The target is the phosphinothricin acetyltransferase YwnH from Pseudomonadota, possibly a single domain of it: MQFTVLPIQEKHIDSFWNAVDSVARERKFLAFLEGPPIASTRSFVLDHIKNNWPQVVALHEEQVIGWCDISPLDRPVFAHVGSLGIGVLAPFRGQGVGEALLSMALQMAREKGLTRIELTVREHNTPAISLYKKYGFVKEGIHKNAVRIDNTYENHIFMALLFE

The starting binder is a nanobody, numbered sequentially rather than by an antibody scheme: QVQLAESGGGLVQPGGSLRLSCSASGGFDDLKILGWYRQAPGKQRELVASIFEVTVTITNYADSVKGRFTISRDNVEKRVYLEMNNLKPEDTAVYYCNAFDKGKDYWGQGTQVTVSS

Folding the sequences together gives this model.
């Protein structure tokens, strides 16, 4: 299966939103259960492009099939920290797409001067946890009952990678 | 385990050229991210150039070397190169080959480049 990994461009915004919405509606992986408003997604992408924050997409036949973004935290004391989000469309999982996305996003973060990349992940998302561990992320804690869907609780695992 | 070895450093006059080479053993074909860094006396190590390659090649350069230096990768010879043109005294440093793989840095031992009149 052929795919291309590259920094997101403005022309990818609609396809990126569709990918996020699709993964969110699986109710298994992301913190939201549907894509956010398209205007919010457009602002998010344009801000990342403008400020050179890592935002990477995987393309198959000109459509976004996966993404990885690293976003700033809200205070000056966290200027060295990035918060990571990643997703891959179901038909394209298990084929190296997530690894390629993560590799590029992490390198962009290093080149930007970030020294800590952190994330949360649903504790039952074993494929993502395995990928993060393979890339040197270390578990730092558990946010118990962080997610409630259909009156069922699920924990988040908090993980981080510290660059040398 | 990735092992890197640099060569091609030396003494050159301002305006001169050098080509650095780095060989990588222990899985070169699996490395997606390779680069060159440098460290001058009393300064921190800094990025010179990086090359990211999966299906397409993406390069990045420090502002101080744009237009003068070129990073390239040869997958047949399993090497990464830094072609340095129009060298300046400010380019004097130890140059290190780098691989960034699965969240971990691998470094060569470095090669000295000295630009002196």

The site centres on a target helix carrying S103, M104, L106, Q107, R110 and E111. To one side lies the target's N-terminal segment, F3 to L6, and to the other lie its K134, Y135 and F163. The nanobody covers the helix with its loops and part of its framework, with CDR2 reaching the N-terminal flank and CDR3 the opposite one. All structures and binding effects described here are computed, not measured. Each trial is compared with the baseline, the best design up to that point.

Trial 1 makes the swaps D30E+F52G, and the result is expected to be a much weaker binder. In the baseline, D30 of CDR1 has no lasting contact with the target, while F52 of CDR2 rests on target S103 and M104. The variant cannot be placed reliably on the target. Loss of the aromatic ring is the likelier cause, though the pair does not separate the two swaps.

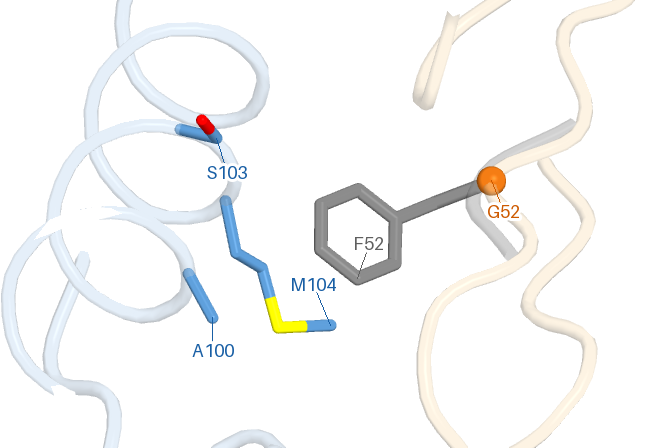
F52G, laid onto the baseline pose near target A100, S103 and M104, with the old side chain gray, the new residue orange and the target's residues blue. Only one of the repeated predictions is pictured each time, with dashes for its possible hydrogen bonds; the text goes by what most predictions agree on, which may be fewer bonds.

Trial 2, T55L+N98Q, also gives a much weaker predicted binder. T55 in CDR2 hydrogen-bonds to the backbone of target F3, which a leucine side chain cannot do, and N98 in CDR3 only grazes target R110. No dependable model of the new complex emerges, so either swap could be responsible.

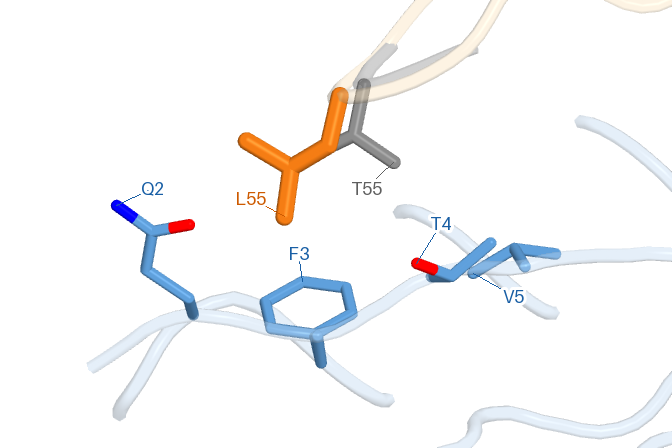
T55L beside target Q2, F3, T4 and V5.

With D105E in trial 3, the nanobody is expected to bind far more weakly. D105 in CDR3 forms a salt bridge with target R110. Glutamate keeps the charge, yet the variant has no convincing binding position. Perhaps the extra methylene puts the carboxylate in the wrong place for the arginine.

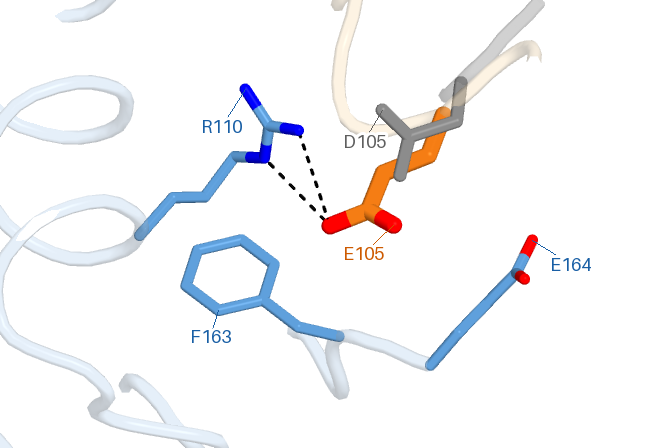
D105E with target R110, F163 and E164.

Trial 4 introduces F100I, and a much weaker binder is expected. The CDR3 phenylalanine lies against target L106, Q107, R110 and F163, where nonpolar side chains meet the aliphatic stems of polar ones. With isoleucine the docking becomes uncertain, which suggests that hydrophobicity alone is not enough here.

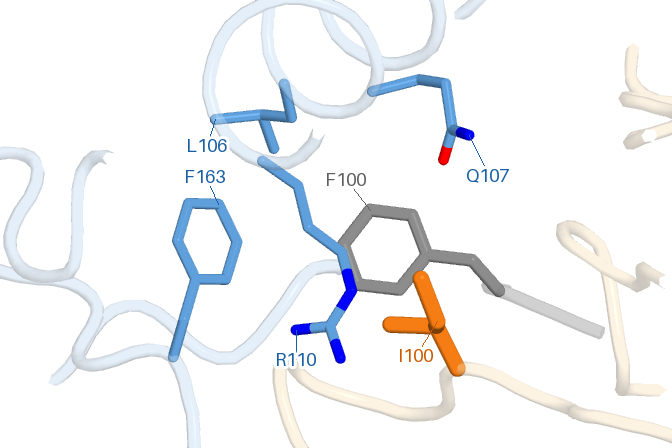
F100I among target L106, Q107, R110 and F163.

Trial 5 introduces F100L, which is expected to make a much stronger binder and becomes the baseline. Leucine keeps the contacts with target R110 and F163, gives up those with L106 and Q107, and the nanobody shifts on the site. Hydrogen bonds from binder Y37, S50 and T55 to target R110, E111 and the F3 backbone, respectively, are lost. In exchange, CDR1 residues K32 and I33 settle against target Y135, although K32 also comes near the like charge of target K134.

Smaller size cannot be the whole explanation, since isoleucine is the same size as leucine. Shape is the more plausible reason: leucine branches farther from the backbone and may allow a seating that neither the ring nor the beta-branched isomer permits.

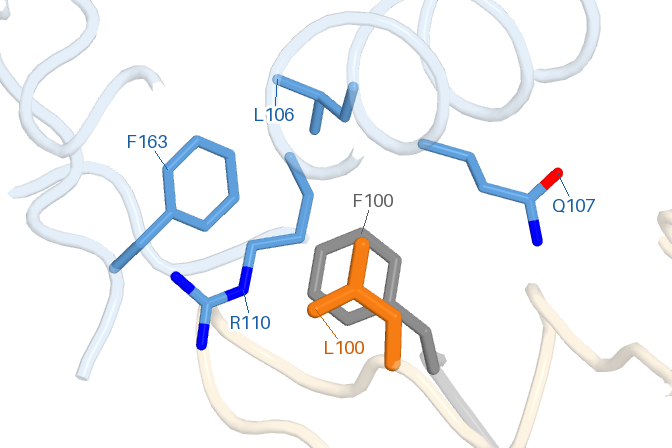
F100L among target L106, Q107, R110 and F163.

In trial 6, I58V leaves predicted binding about the same, and the swap is not kept. I58 in CDR2 now touches target V5, whereas valine touches F3, V5 and A100. Both suit this nonpolar patch, and touching more neighbours brings no evident advantage.

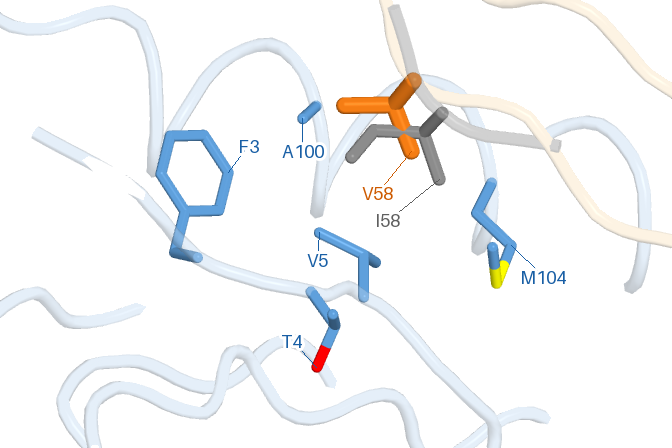
I58V with target F3, V5, A100 and M104.

V54T, in trial 7, is expected to give a stronger binder and joins F100L in the baseline. The CDR2 valine sits against target E99 and A100, and threonine retains only the E99 contact. The contacts do not explain the gain, but a similarly shaped side chain with a hydroxyl may be more comfortable beside a carboxylate and the water around it.

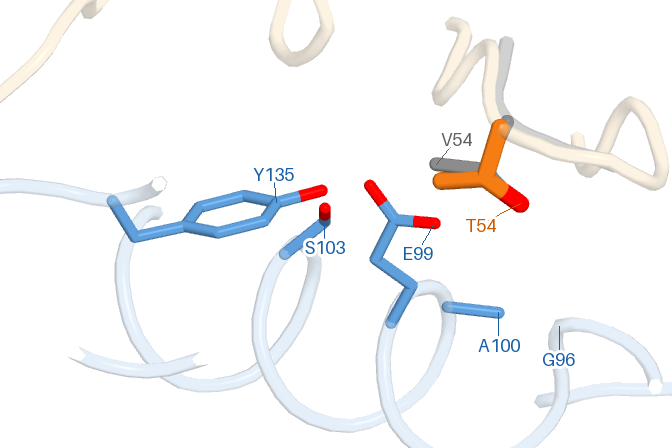
V54T near target G96, E99, A100 and S103.

Trial 8 combines S50D+G103P and yields a much weaker predicted binder. In the baseline, S50 of CDR2 hydrogen-bonds to target Q107, and G103 of CDR3 makes a main-chain hydrogen bond with the main chain of target E164. The variant finds no trustworthy placement. Aspartate brings a charge into the interface, while proline restricts the loop and removes its amide hydrogen at that position, so either could do the damage.

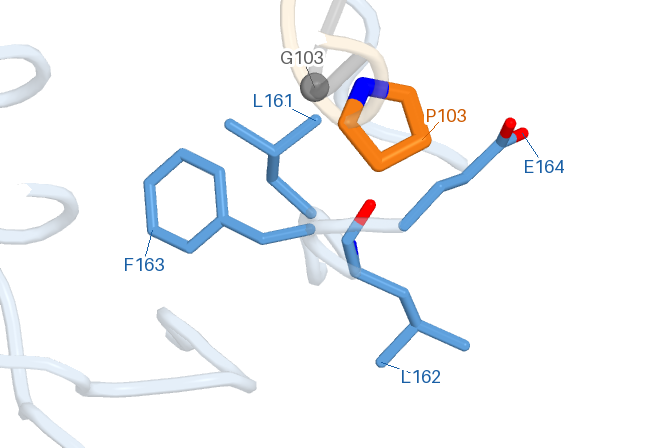
G103P, laid onto the baseline pose, beside target L161, L162, F163 and E164.

For K32N+L34M in trial 9, the expectation is a much weaker binder. Binder K32 leans on target Y135 close to K134, and its replacement N32 hydrogen-bonds to target E99 and Y135, which looks favourable. Binder L34 only brushes target Q107, and M34 makes no persistent contact. Elsewhere, framework N60 loses its contact with target M104. These changes hardly account for so large a drop. Position 34 usually points into the nanobody core, so methionine might disturb the support beneath the loops.

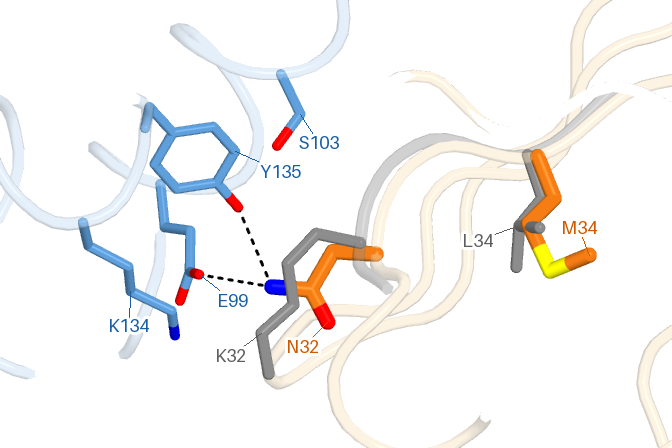
K32N+L34M with target E99, S103, K134 and Y135.

Trial 10, D101M, is expected to bind about as well as the baseline, which stays as it is. Neither residue at this CDR3 position engages the target consistently, and that probably explains why so large a chemical change matters so little.

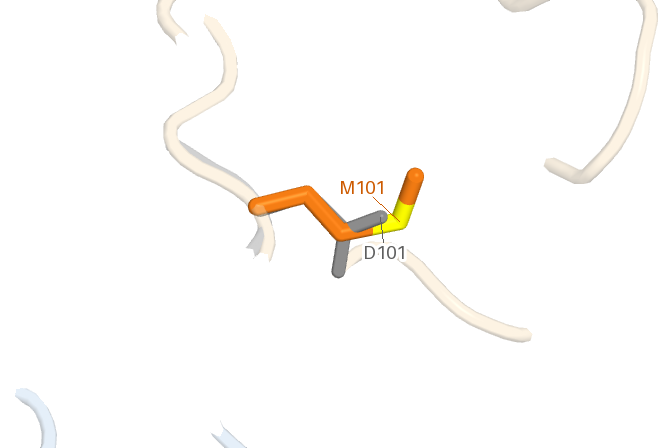
D101M, with no target residue near enough to be drawn.

Trial 11 pairs T54Y+I58V, and the design is expected to be a far weaker binder. In the baseline, T54 meets target E99 and I58 meets target V5, but the variant's position is too uncertain to read new contacts. Because I58V alone was neutral in trial 6, suspicion falls on the tyrosine, which may be too bulky this close to the helix.

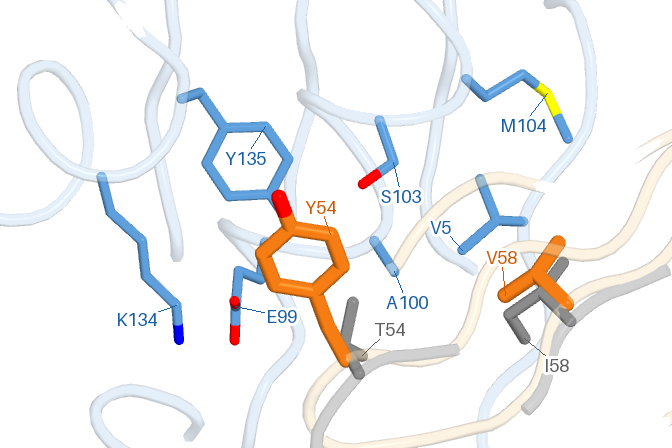
T54Y+I58V, laid onto the baseline pose, near target V5, E99, A100 and M104.

S50H+T54N, in trial 12, likewise makes a much weaker predicted binder. The swaps replace the small hydroxyl side chains that face target Q107 and E99, and no reliable complex results. Both newcomers can form hydrogen bonds, so size or geometry may be the trouble, although their effects cannot be told apart.

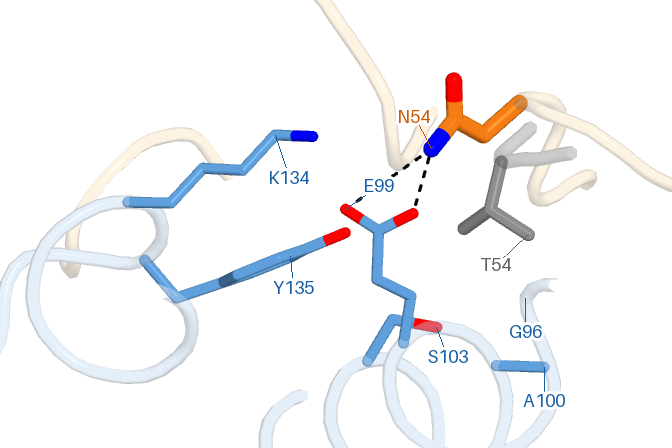
T54N near target G96, E99, A100 and S103.

Trial 13 makes the single swap G103E, and binding is expected to be much weaker. Glycine's backbone bond to target E164 cannot be followed into the variant, whose docking is unresolved. Glutamate would bring a negative charge toward that acidic residue, and the loop may also need a conformation that only glycine adopts easily. The second idea would fit the proline result in trial 8 as well.

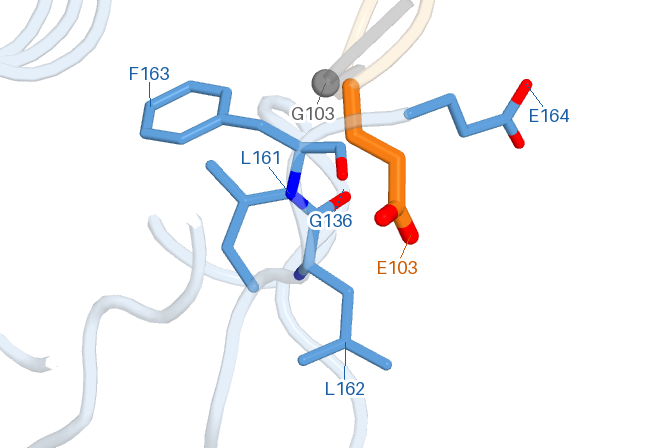
G103E, laid onto the baseline pose, beside target G136, L162, F163 and E164.

Trial 14 returns to I58V, now with T54 in place, and predicted binding is again essentially unchanged. As before, valine reaches target F3 and A100 in addition to V5. The baseline keeps isoleucine, and the result strengthens the case against the tyrosine in trial 11.

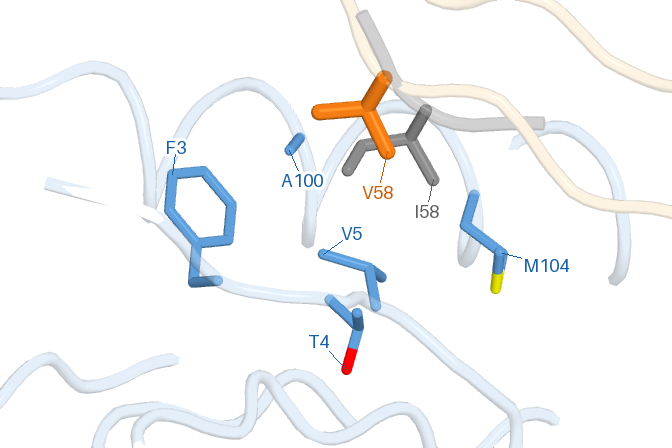
I58V with target F3, T4, V5 and A100.

With F52Y+I58P, trial 15 produces what is expected to be a much weaker binder. In the baseline, F52 spans target S103, M104 and Q107, and I58 lies against target V5. The variant cannot be positioned with any assurance. The added hydroxyl may crowd the helix, or proline may distort the strand leaving CDR2, and this trial cannot decide between them.

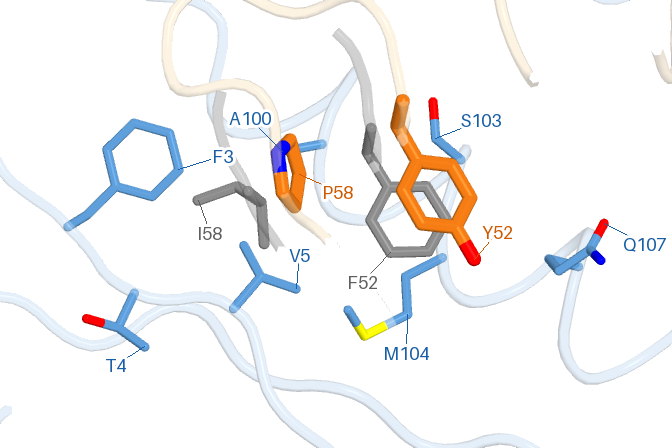
F52Y+I58P with target F3, V5, S103, M104 and Q107.

Trial 16 combines K32N+E53N, expected to be a stronger binder, and both swaps enter the baseline. N32 preserves the contact with target Y135 without holding a positive charge next to target K134. Binder position 53, in CDR2, has no stable target contact before or after, while the neighbouring T54 gains one with target A100.

Relief of charge repulsion is an attractive explanation, but E53N also removes a charge, and neither swap is tested alone. The result does show that N32 can be accommodated, which points to L34M, or its pairing with N32, as the problem in trial 9.

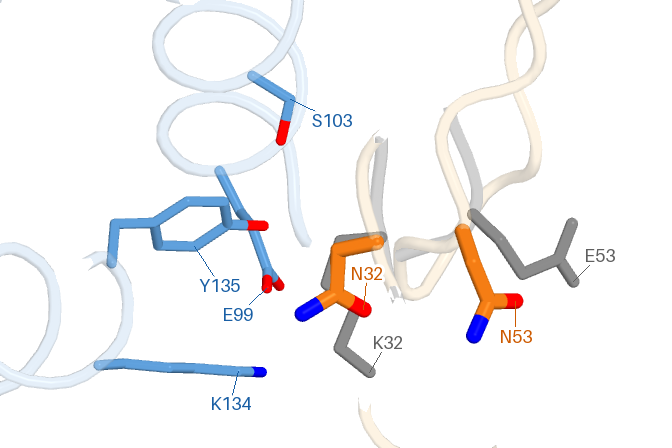
K32N+E53N with target E99, S103, K134 and Y135.

In trial 17, F52G on its own is expected to give a much weaker binder, and the baseline stands. Where the ring covers target S103, M104 and Q107, glycine only skims S103 and Q107. The effect spreads: binder I33 loses target S103 and Y135, and binder Y37 no longer lies against target E111. A new hydrogen bond from binder N32 to the target K134 backbone and a contact between binder I58 and target A100 do not compensate. The ring seems to seat its neighbours as well as itself, and its loss may well account for trial 1.

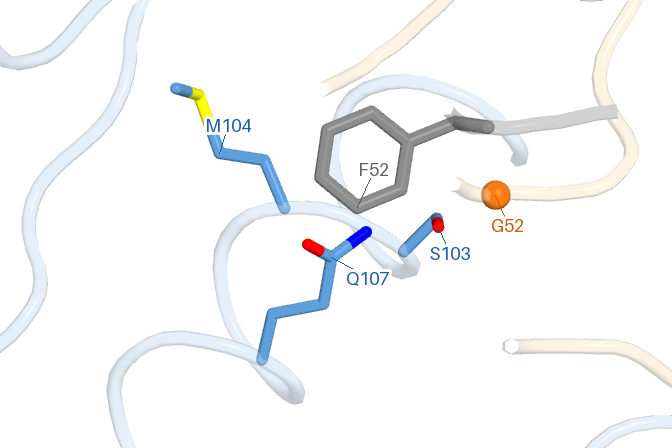
F52G against target S103, M104 and Q107.

The best design is therefore that of trial 16, which carries K32N+E53N+V54T+F100L and is expected to be a much stronger binder than the starting nanobody. Its interface is modelled with confidence, and its sequence is: QVQLAESGGGLVQPGGSLRLSCSASGGFDDLNILGWYRQAPGKQRELVASIFNTTVTITNYADSVKGRFTISRDNVEKRVYLEMNNLKPEDTAVYYCNALDKGKDYWGQGTQVTVSS

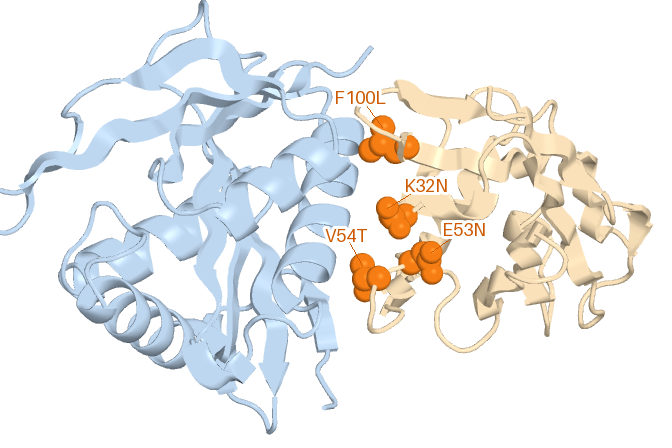
The whole final complex, with the target pale blue, the binder pale orange and the side chains that differ from the start as orange spheres.

What the predictions favor against this target is a pair of well-shaped hydrophobic anchors on the central helix. One is phenylalanine at binder position 52, across target S103, M104 and Q107. The other is leucine at 100, against target R110 and F163, in preference to phenylalanine or isoleucine. CDR3 also does best with aspartate at 105 for the salt bridge to target R110 and glycine at 103 for the backbone bond to target E164.

Around these, the models favor a small polar threonine at 54 beside target E99 and, less certainly, a neutral asparagine at 32 by target K134 and Y135, together with asparagine at 53. Position 58 accepts isoleucine or valine against target V5, and position 101 tolerates methionine. The swaps to avoid are removing the ring at 52, putting isoleucine at 100, and placing glutamate at 103 or 105. Larger residues at 50 or 54, methionine at 34 and proline at 58 or 103 also look unfavourable, though that evidence comes only from paired swaps.